# Shaping a nanobody against a methyltransferase domain protein

The starting design is a 116-residue nanobody that sits across strands and neighboring helices of its target, a methyltransferase small domain-containing protein from Apansporoblastina. Every structure and effect on binding described here is computed, not measured in a laboratory.

Target sequence: MNSFDWYSPDEDSYTLVDVLQEENIQNSLVIDLGTSTGFITNSLDKSNVIIGSDLNLKALKKQKEGNLIHMDLLNCIRQDLIDIIIFNPPYVLNSNCSIIGGGVDGCAIINRFIKEIECNIFYLLVIEANKPKEIIKKIEAKGYTVQIKKIRKILGETIFILKGKNKFFLNI

Starting nanobody: QLQLVESGGGLVQAGGSLRLSCTASGSADFMGWFRQGPGKEREFVAVILIRSGDTYYVDSVKGRFTISRDNAKNTLYLQMNSLKSEDTAVYYCAADDTWGPNADYWGKGTRVTVSS

The two are predicted to dock like this:
């Protein structure tokens, strides 16, 4: 039995929701990347306009309401129009579903997210095994300041919630 | 019930140094420092992950501040070098098994004033 089978995704989602509620996000256009069943979307204040996106069409179809887009990461989004992007990556399940125990593949989608992000503010969930110091350095090199909003120890893992704010985001 | 007592705050000139201490009555998974400047929100400064020994800092203090711990004295330190006026704040020691602005255990704070 590998450690990935013991890890509960719901603990990640609860930790991220706690941060989002503490941030008191209101009146914002928000992208919920990898929304799946919409758990994070449903936790946000209703003054927000939230677009959920996922590659998993079945998961999107289980949501009864909301603005939903079937897409790959950020490839179809005008990020200059988005206030906030929220990403709880499948750090265990991205390329990991095909490569158990590699570790490196757990960072592949995170690295791609960092390469693609251009919005003003994002919230990103990572785990200690993803090497948060290295992730923070990459985000900072892209021109963001990074705040660690929460660190939570759960069984078998330590979760980090990172907030990135674009240093060069200018309203035109 | 974890008790945290800060000390070491004071008045210091810009470019100077100060060391803050926080004595804890017990242990937690995370210990660290937040600060609150005049009219500002409380902000994360530094944290140490007790199990791994890893440390994390807010960008504005990297290279100037060092968090450390003396396990024998159950005391957390924040060495603050090259102080700037923007470092003026009340510094709070915090501890919990969840690190963030809503940690369960906080000290009463120690004031640091950096004069130009």
């Amino acid at each position: 039995m590998n450690s990935f089978d013991w890890y509960s995704p719901d603990e990640d989602s609860y930790t991220l929701v706690d941060v989002l509620q503490e941030e008191n996000i209101q009146n914002s256009l928000v992208i919920d990347l990898g929304t799946s069943t919409g758990f994070i979307t449903n936790s946000l204040d209703k003054s927000n306009v939230i677009i959920g996106s996922d590659l998993n069409l079945k998961a999107l179809k289980k949501q009864k309401e909301g603005n939903l887009i079937h897409m790959d990461l950020l490839n179809c989004i005008r990020q200059d129009l988005i206030d906030i992007i929220i990403f709880n990556p499948p750090y265990v399940l991205n390329s990991n579903c095909s490569i158990i125990g590699g570790g490196v593949d757990g960072c592949a989608i995170i690295n791609r997210f960092i390469k693609e992000i251009e919005c003003n503010i994002f919230y990103l969930l990572v785990i200690e095994a993803n090497k948060p110091k290295e992730i923070i350095k990459k985000i900072e090199a892209k021109g963001y300041t990074v705040q660690i909003k929460k660190i939570r120890k759960i069984l078998g893992e330590t979760i980090f919630i990172l907030k990135g704010k674009n240093k060069f985001f200018l309203n035109i | 019930q974890l008790q945290l007592v800060e000390s070491g705050g004071g008045l210091v000139q810009a470019g100077g140094s100060l060391r803050l201490s926080c004595t804890a009555s017990g242990s937690a998974d995370f210990m660290g420092w937040f600060r609150q400047g005049p009219g500002k929100e409380r902000e994360f400064v530094a944290v140490i992950l007790i199990r791994s020994g890893d440390t994390y800092y807010v960008d504005s203090v990297k290279g100037r501040f060092t968090i450390s711990r003396d396990n024998a004295k159950n005391t957390l330190y924040l060495q603050m070098n090259s102080l700037k006026s923007e470092d003026t704040a009340v510094y709070y020691c915090a501890a919990d098994d969840t690190w963030g602005p809503n940690a369960d255990y906080w000290g009463k704070g120690t004031r640091v004033t950096v004069s130009s």

Numbering runs sequentially along each chain, without an antibody scheme. The binder's Phe30 rests on target Ile151, Arg152, Lys153 and Thr158, while its Tyr56 lies against target Pro132, Lys133, Ile136, Ile148 and Phe160. Binder Trp99 makes a backbone-to-backbone hydrogen bond with target Ile151, and salt bridges join binder Asp29 and Lys62 to target Lys153 and Glu140, respectively.

Each candidate is made from, and compared with, the best design so far: the working design.

## 1. Position 100

What is the verdict on aspartate in place of the binder's Gly100?

Prediction: Neutral. Glycine only grazes target Lys149 and Lys150, and aspartate brings a negative charge near target Glu22. Elsewhere, binder Val47 and Leu49 gain packing and other like-charge pairings ease, so gains and costs may cancel. The change is not kept.

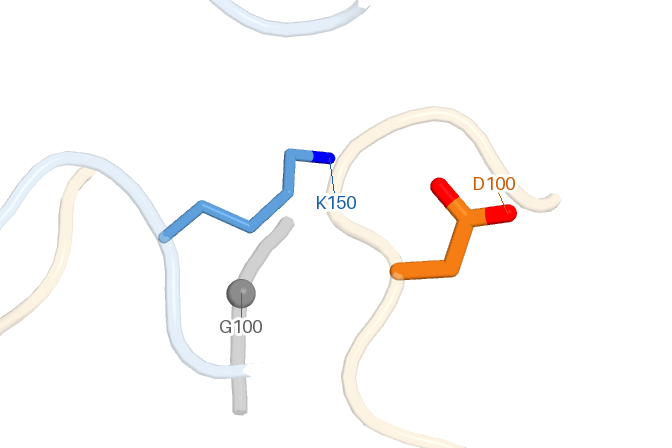
Aspartate (orange) in place of Gly100 (gray), with target Lys150 (blue) and the old binder laid onto the new pose. Throughout, dashed lines are the polar contacts of just the one model drawn; the description keeps to bonds found in a majority of the models.

## 2. Positions 51 and 97

Do aspartate in place of Arg51 and serine in place of Asp97 reduce the binder's affinity?

Prediction: No, affinity seems to increase. Binder Arg51 holds a positive charge near target Lys153, whereas aspartate forms a salt bridge with it. Binder position 97, previously in faint contact, gains a backbone hydrogen bond to the same lysine. Either change could help, and both enter the working design.

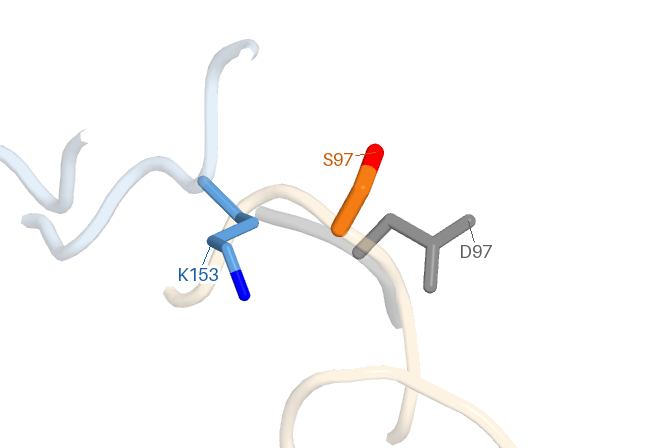
Serine in place of Asp97, with target Lys153.

## 3. Positions 30, 52 and 56

Are asparagine in place of Phe30, arginine in place of Ser52 and phenylalanine in place of Tyr56 likely to strengthen binding?

Prediction: No, they probably weaken it greatly. The candidate cannot be placed reliably, so its contacts are unknown. It gives up the ring lying on the target's strands, the serine that hydrogen-bonds to target Glu128, and the tyrosine hydroxyl. Any of these could matter, and the working design stands.

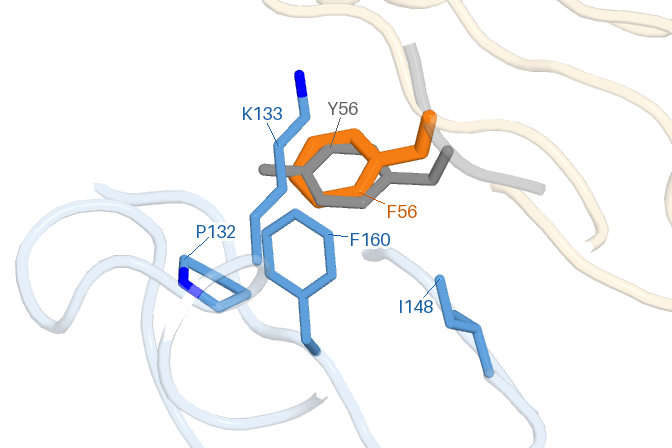
Phenylalanine in place of Tyr56, with target Pro132, Lys133, Ile148 and Phe160.

## 4. Positions 101 and 102

Do arginine in place of Pro101 and glutamate in place of Asn102 leave the binder's affinity intact?

Prediction: Yes, affinity is about the same. Arginine leans on target Glu22, which proline hardly reaches, while glutamate loses asparagine's hydrogen bond to that residue. One contact may simply offset the other. Neither change is kept.

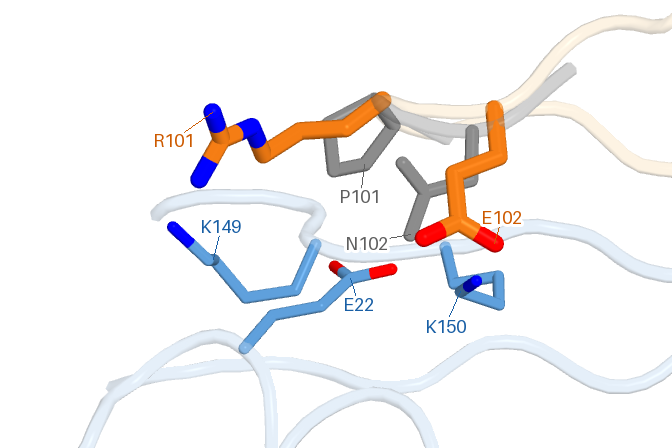
Arginine in place of Pro101 and glutamate in place of Asn102, with target Glu22, Lys149 and Lys150.

## 5. Position 30

Can you say whether asparagine in place of Phe30, on its own, raises binding?

Prediction: It doesn't; it lowers it. The ring's broad packing gives way to a hydrogen bond with target Thr158, and the binder shifts. It gains some packing elsewhere but loses its contact with target Ile148, its salt bridge to Glu140 and its backbone bond to Lys153. A small polar group seems a poor substitute for nonpolar surface here, so phenylalanine stays.

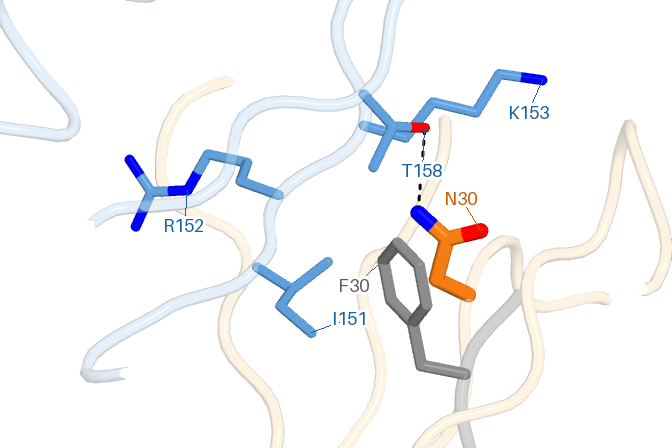
Asparagine in place of Phe30, with target Ile151, Arg152, Lys153 and Thr158.

## 6. Positions 29, 49 and 97

With threonine in place of Asp29, arginine in place of Leu49 and valine in place of Ser97, is the nanobody going to bind worse?

Prediction: Yes, far worse. No dependable pose emerges. In the working design, binder Asp29 and Ser97 both engage target Lys153, and binder Leu49 skims target Glu128, Ile151 and Phe160. Arginine may fit that partly nonpolar spot badly, but its effect is not isolated. All three changes are dropped.

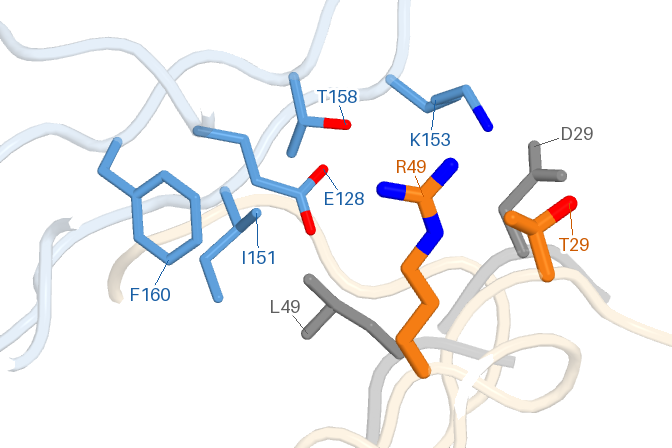
Arginine in place of Leu49 and threonine in place of Asp29, laid onto the earlier pose, with target Glu128, Ile151, Lys153 and Phe160.

## 7. Positions 98, 99 and 102

What is the verdict on isoleucine in place of Thr98 and tyrosine in place of both Trp99 and Asn102?

Prediction: Strongly detrimental. The original residues touch target Lys150, Ile151 and Glu22, respectively, and the altered binder has no trustworthy placement. Added bulk at positions 98 and 102 might disturb how this loop meets the strand. The working design is unchanged.

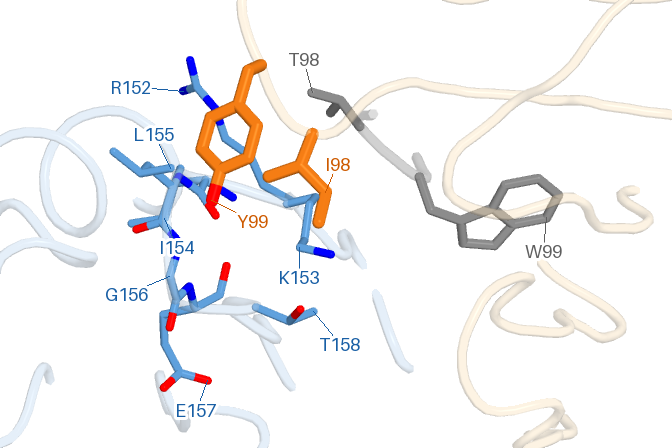
Tyrosine in place of Trp99 and isoleucine in place of Thr98, laid onto the earlier pose, with target Arg152 through Thr158.

## 8. Position 99

Does phenylalanine in place of Trp99 reduce the binder's affinity?

Prediction: No, affinity seems steady. The smaller ring loses its packing against target Ile151, but the backbone hydrogen bond to that residue survives. This suggests that tryptophan's extra surface adds little. With no clear gain, the change is not kept.

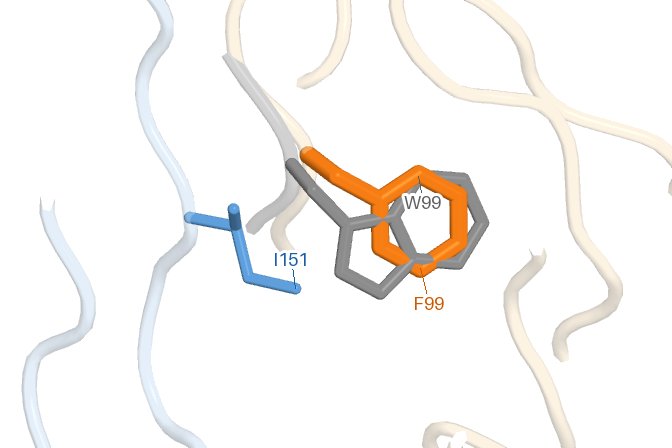
Phenylalanine in place of Trp99, with target Ile151.

## 9. Positions 56, 100 and 101

Are tryptophan in place of both Tyr56 and Gly100, and tyrosine in place of Pro101, likely to strengthen binding?

Prediction: No, they probably weaken it sharply. Binder Tyr56 already nestles between a target helix and strands, while the two loop residues only brush the surface. Three larger side chains may crowd the interface, though the pose is too uncertain to show it. None is retained.

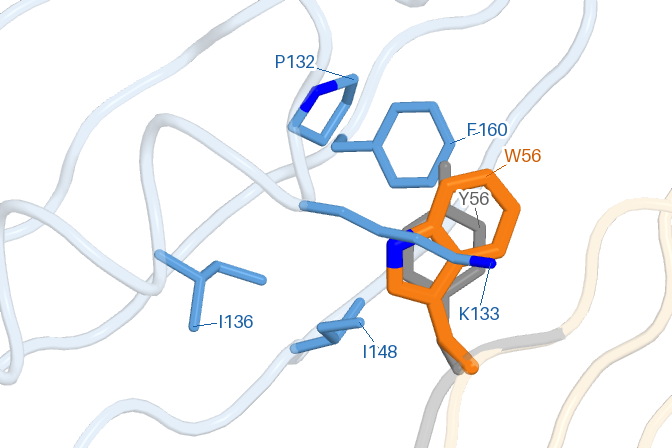
Tryptophan in place of Tyr56, with target Pro132, Lys133, Ile136, Ile148 and Phe160.

## 10. Positions 29 and 47

Do tyrosine in place of Asp29 and tryptophan in place of Val47 leave the binder's affinity intact?

Prediction: No, affinity drops steeply. The binder loses an acid beside target Lys153 and gains a large ring where valine just reaches target Ile151. Lost attraction and crowding are both plausible, but there is no reliable pose to distinguish them. The working design stands.

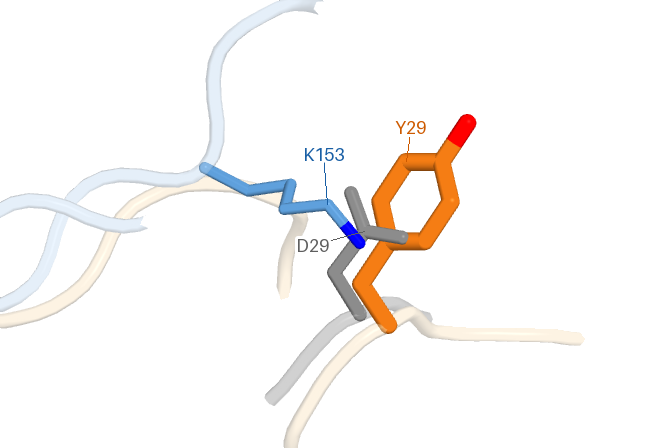
Tyrosine in place of Asp29, laid onto the earlier pose, with target Lys153.

## 11. Positions 29, 30 and 56

Can you say whether serine in place of Asp29, with arginine in place of both Phe30 and Tyr56, raises binding?

Prediction: It doesn't; it lowers it greatly. No convincing complex results. The changes remove an acid and turn two packing rings into positive charges, at positions facing target Lys133, Arg152 and Lys153. Repulsion and lost packing may both contribute, and the candidate is set aside.

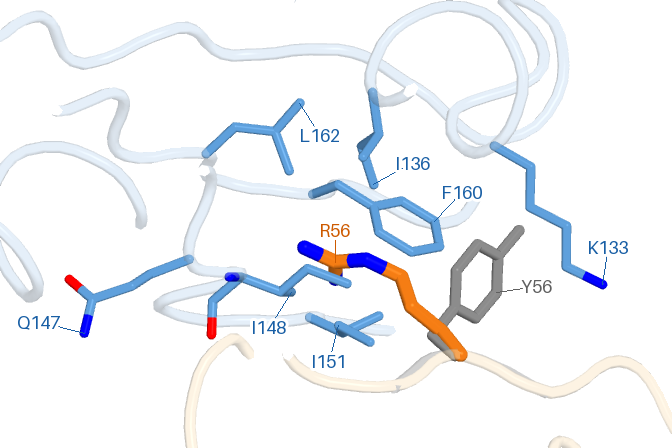
Arginine in place of Tyr56, laid onto the earlier pose, with target Lys133, Ile136, Ile148, Ile151 and Phe160.

## 12. Positions 30, 98 and 99

With methionine in place of Phe30, aspartate in place of Thr98 and phenylalanine in place of Trp99, is the nanobody going to bind worse?

Prediction: No, better. Where threonine merely rests on target Lys150, aspartate forms salt bridges with target Lys150 and Arg152. Methionine covers less than the old ring but still meets target Ile151, and binder Phe99 preserves the backbone bond. The salt bridges are a plausible explanation, although this candidate does not isolate them. All three changes join the working design.

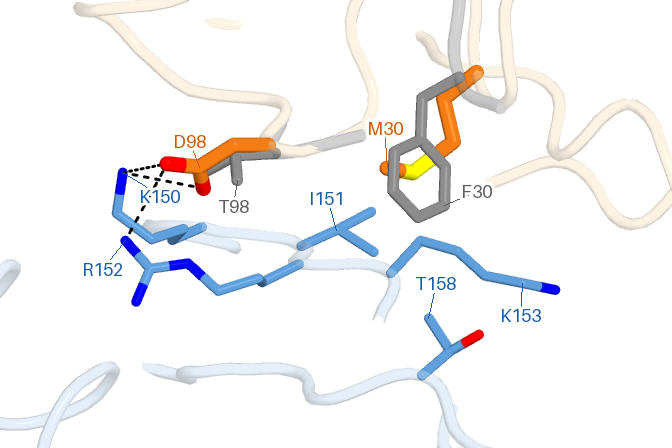
Methionine in place of Phe30 and aspartate in place of Thr98, with target Lys150 through Lys153 and Thr158.

## 13. Position 104

What is the verdict on lysine in place of the binder's Asp104?

Prediction: Beneficial. Neither side chain touches the target consistently, so direct contacts do not explain the gain. Binder Asp98 now also presses against target Lys150, which may reflect an indirect effect on the loop. The lysine is carried forward.

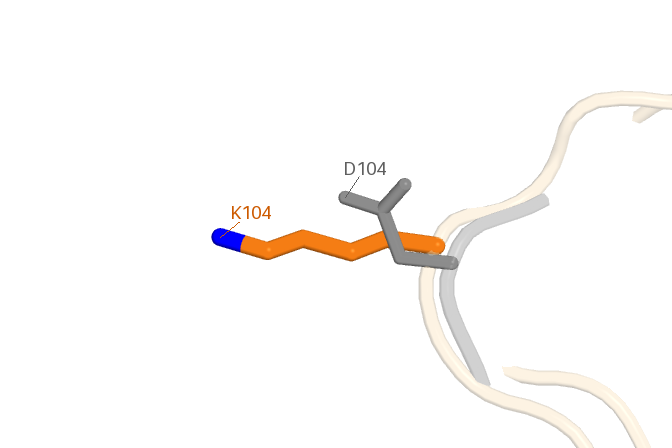
Lysine in place of Asp104, with no target residue near enough to draw.

## 14. Positions 52 and 54

Do glutamate in place of Ser52 and tyrosine in place of Asp54 reduce the binder's affinity?

Prediction: Yes, affinity seems to decrease greatly. Tyrosine swaps a like-charge pairing with target Glu128 for packing, but glutamate puts a negative charge where serine hydrogen-bonds to that acid. Glutamate also bridges to target Lys153, while binder Asp51 loses its own bridge there and binder Tyr56 leaves target Pro132. The new contacts apparently cost more than they bring, and neither change is kept.

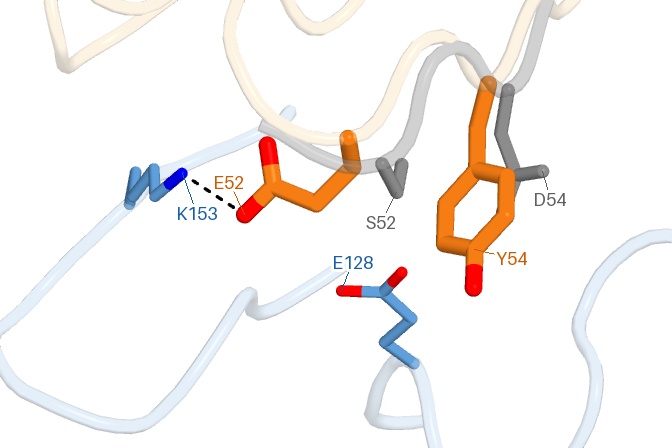
Glutamate in place of Ser52 and tyrosine in place of Asp54, with target Glu128 and Lys153.

## 15. Positions 49, 56 and 98

Are asparagine in place of Leu49, glutamine in place of Tyr56 and isoleucine in place of Asp98 likely to strengthen binding?

Prediction: No, they probably weaken it severely. The binder's placement becomes uncertain. Two amides offer less nonpolar surface near target Phe160, and isoleucine cannot form salt bridges with target Lys150 and Arg152. Either loss could be responsible, and the working design stays.

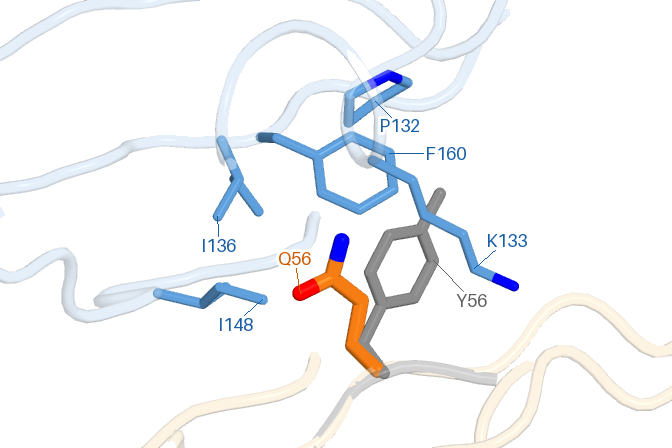
Glutamine in place of Tyr56, laid onto the earlier pose, with target Pro132, Lys133, Ile136, Ile148 and Phe160.

## 16. Position 98

Does tryptophan in place of Asp98 leave the binder's affinity intact?

Prediction: No, affinity drops sharply. Tryptophan still lies against target Lys150 and Arg152, and binder Met30 gains contact with target Lys153, but the salt bridges at position 98 vanish. This single change suggests that packing cannot replace charge pairing here. Aspartate remains.

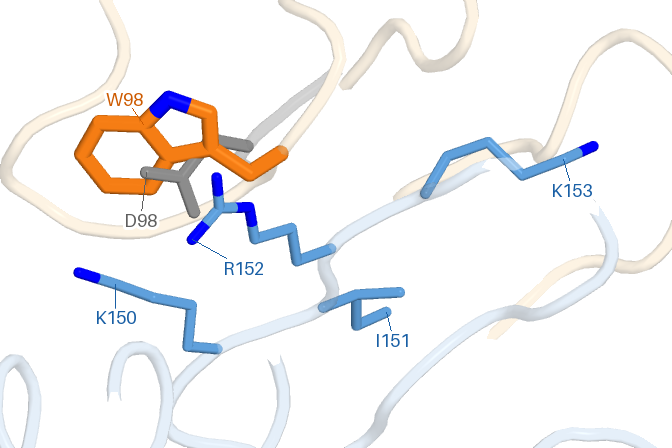
Tryptophan in place of Asp98, with target Lys150 through Lys153.

## 17. Position 101

Can you say whether leucine in place of the binder's Pro101 raises binding?

Prediction: It doesn't; binding is essentially flat. Proline lightly brushes target Glu22 and Lys149, and leucine only grazes the former. The position seems too peripheral to matter much, and proline stays.

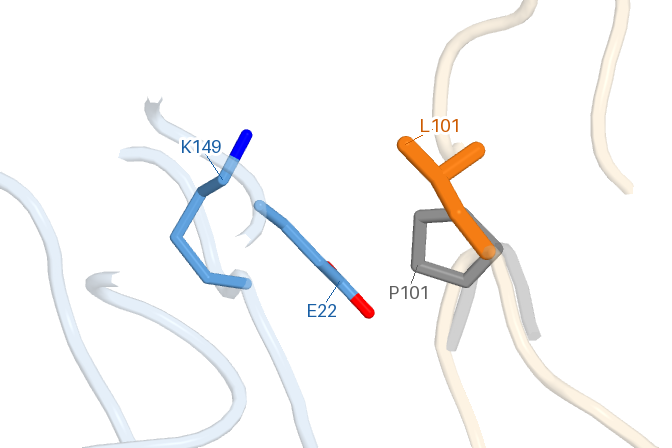
Leucine in place of Pro101, with target Glu22 and Lys149.

## What does this target want from a binder?

The best design is candidate 13, whose new residues are Met30, Asp51, Ser97, Asp98, Phe99 and Lys104. It is predicted to bind far better than the start, with moderate confidence in its interface.

Final nanobody: QLQLVESGGGLVQAGGSLRLSCTASGSADMMGWFRQGPGKEREFVAVILIDSGDTYYVDSVKGRFTISRDNAKNTLYLQMNSLKSEDTAVYYCAADSDFGPNAKYWGKGTRVTVSS

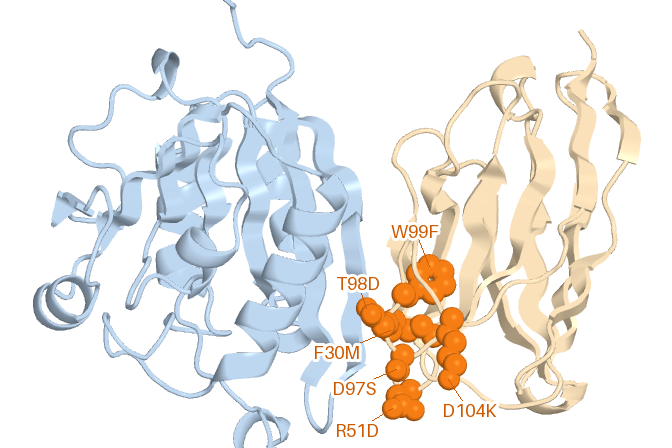
The whole final complex, with the target pale blue, the binder pale orange and side chains that differ from the start as orange spheres.

The predictions favor acids facing the target's basic strand: binder Asp98 against target Lys150 and Arg152, and binder Asp51 against target Lys153. Backbone hydrogen bonds from binder Ser97 and position 99 hold the same strand, with either phenylalanine or tryptophan serving at 99.

They also favor a nonpolar side chain at binder position 30, over target Ile151, and lysine over aspartate at binder position 104, for unclear reasons. Binder Tyr56, spanning helix and strands, and Ser52, bonded to target Glu128, look worth preserving, although they are only ever changed alongside other residues. Binder positions 100 to 102 tolerate some changes without gain.

The predictions weigh against asparagine at binder position 30 and against trading the charge at 98 for bulk. Less directly, the combined changes argue against adding positive charge opposite the basic strand, adding an acid at 52 beside target Glu128, or introducing several larger rings at once.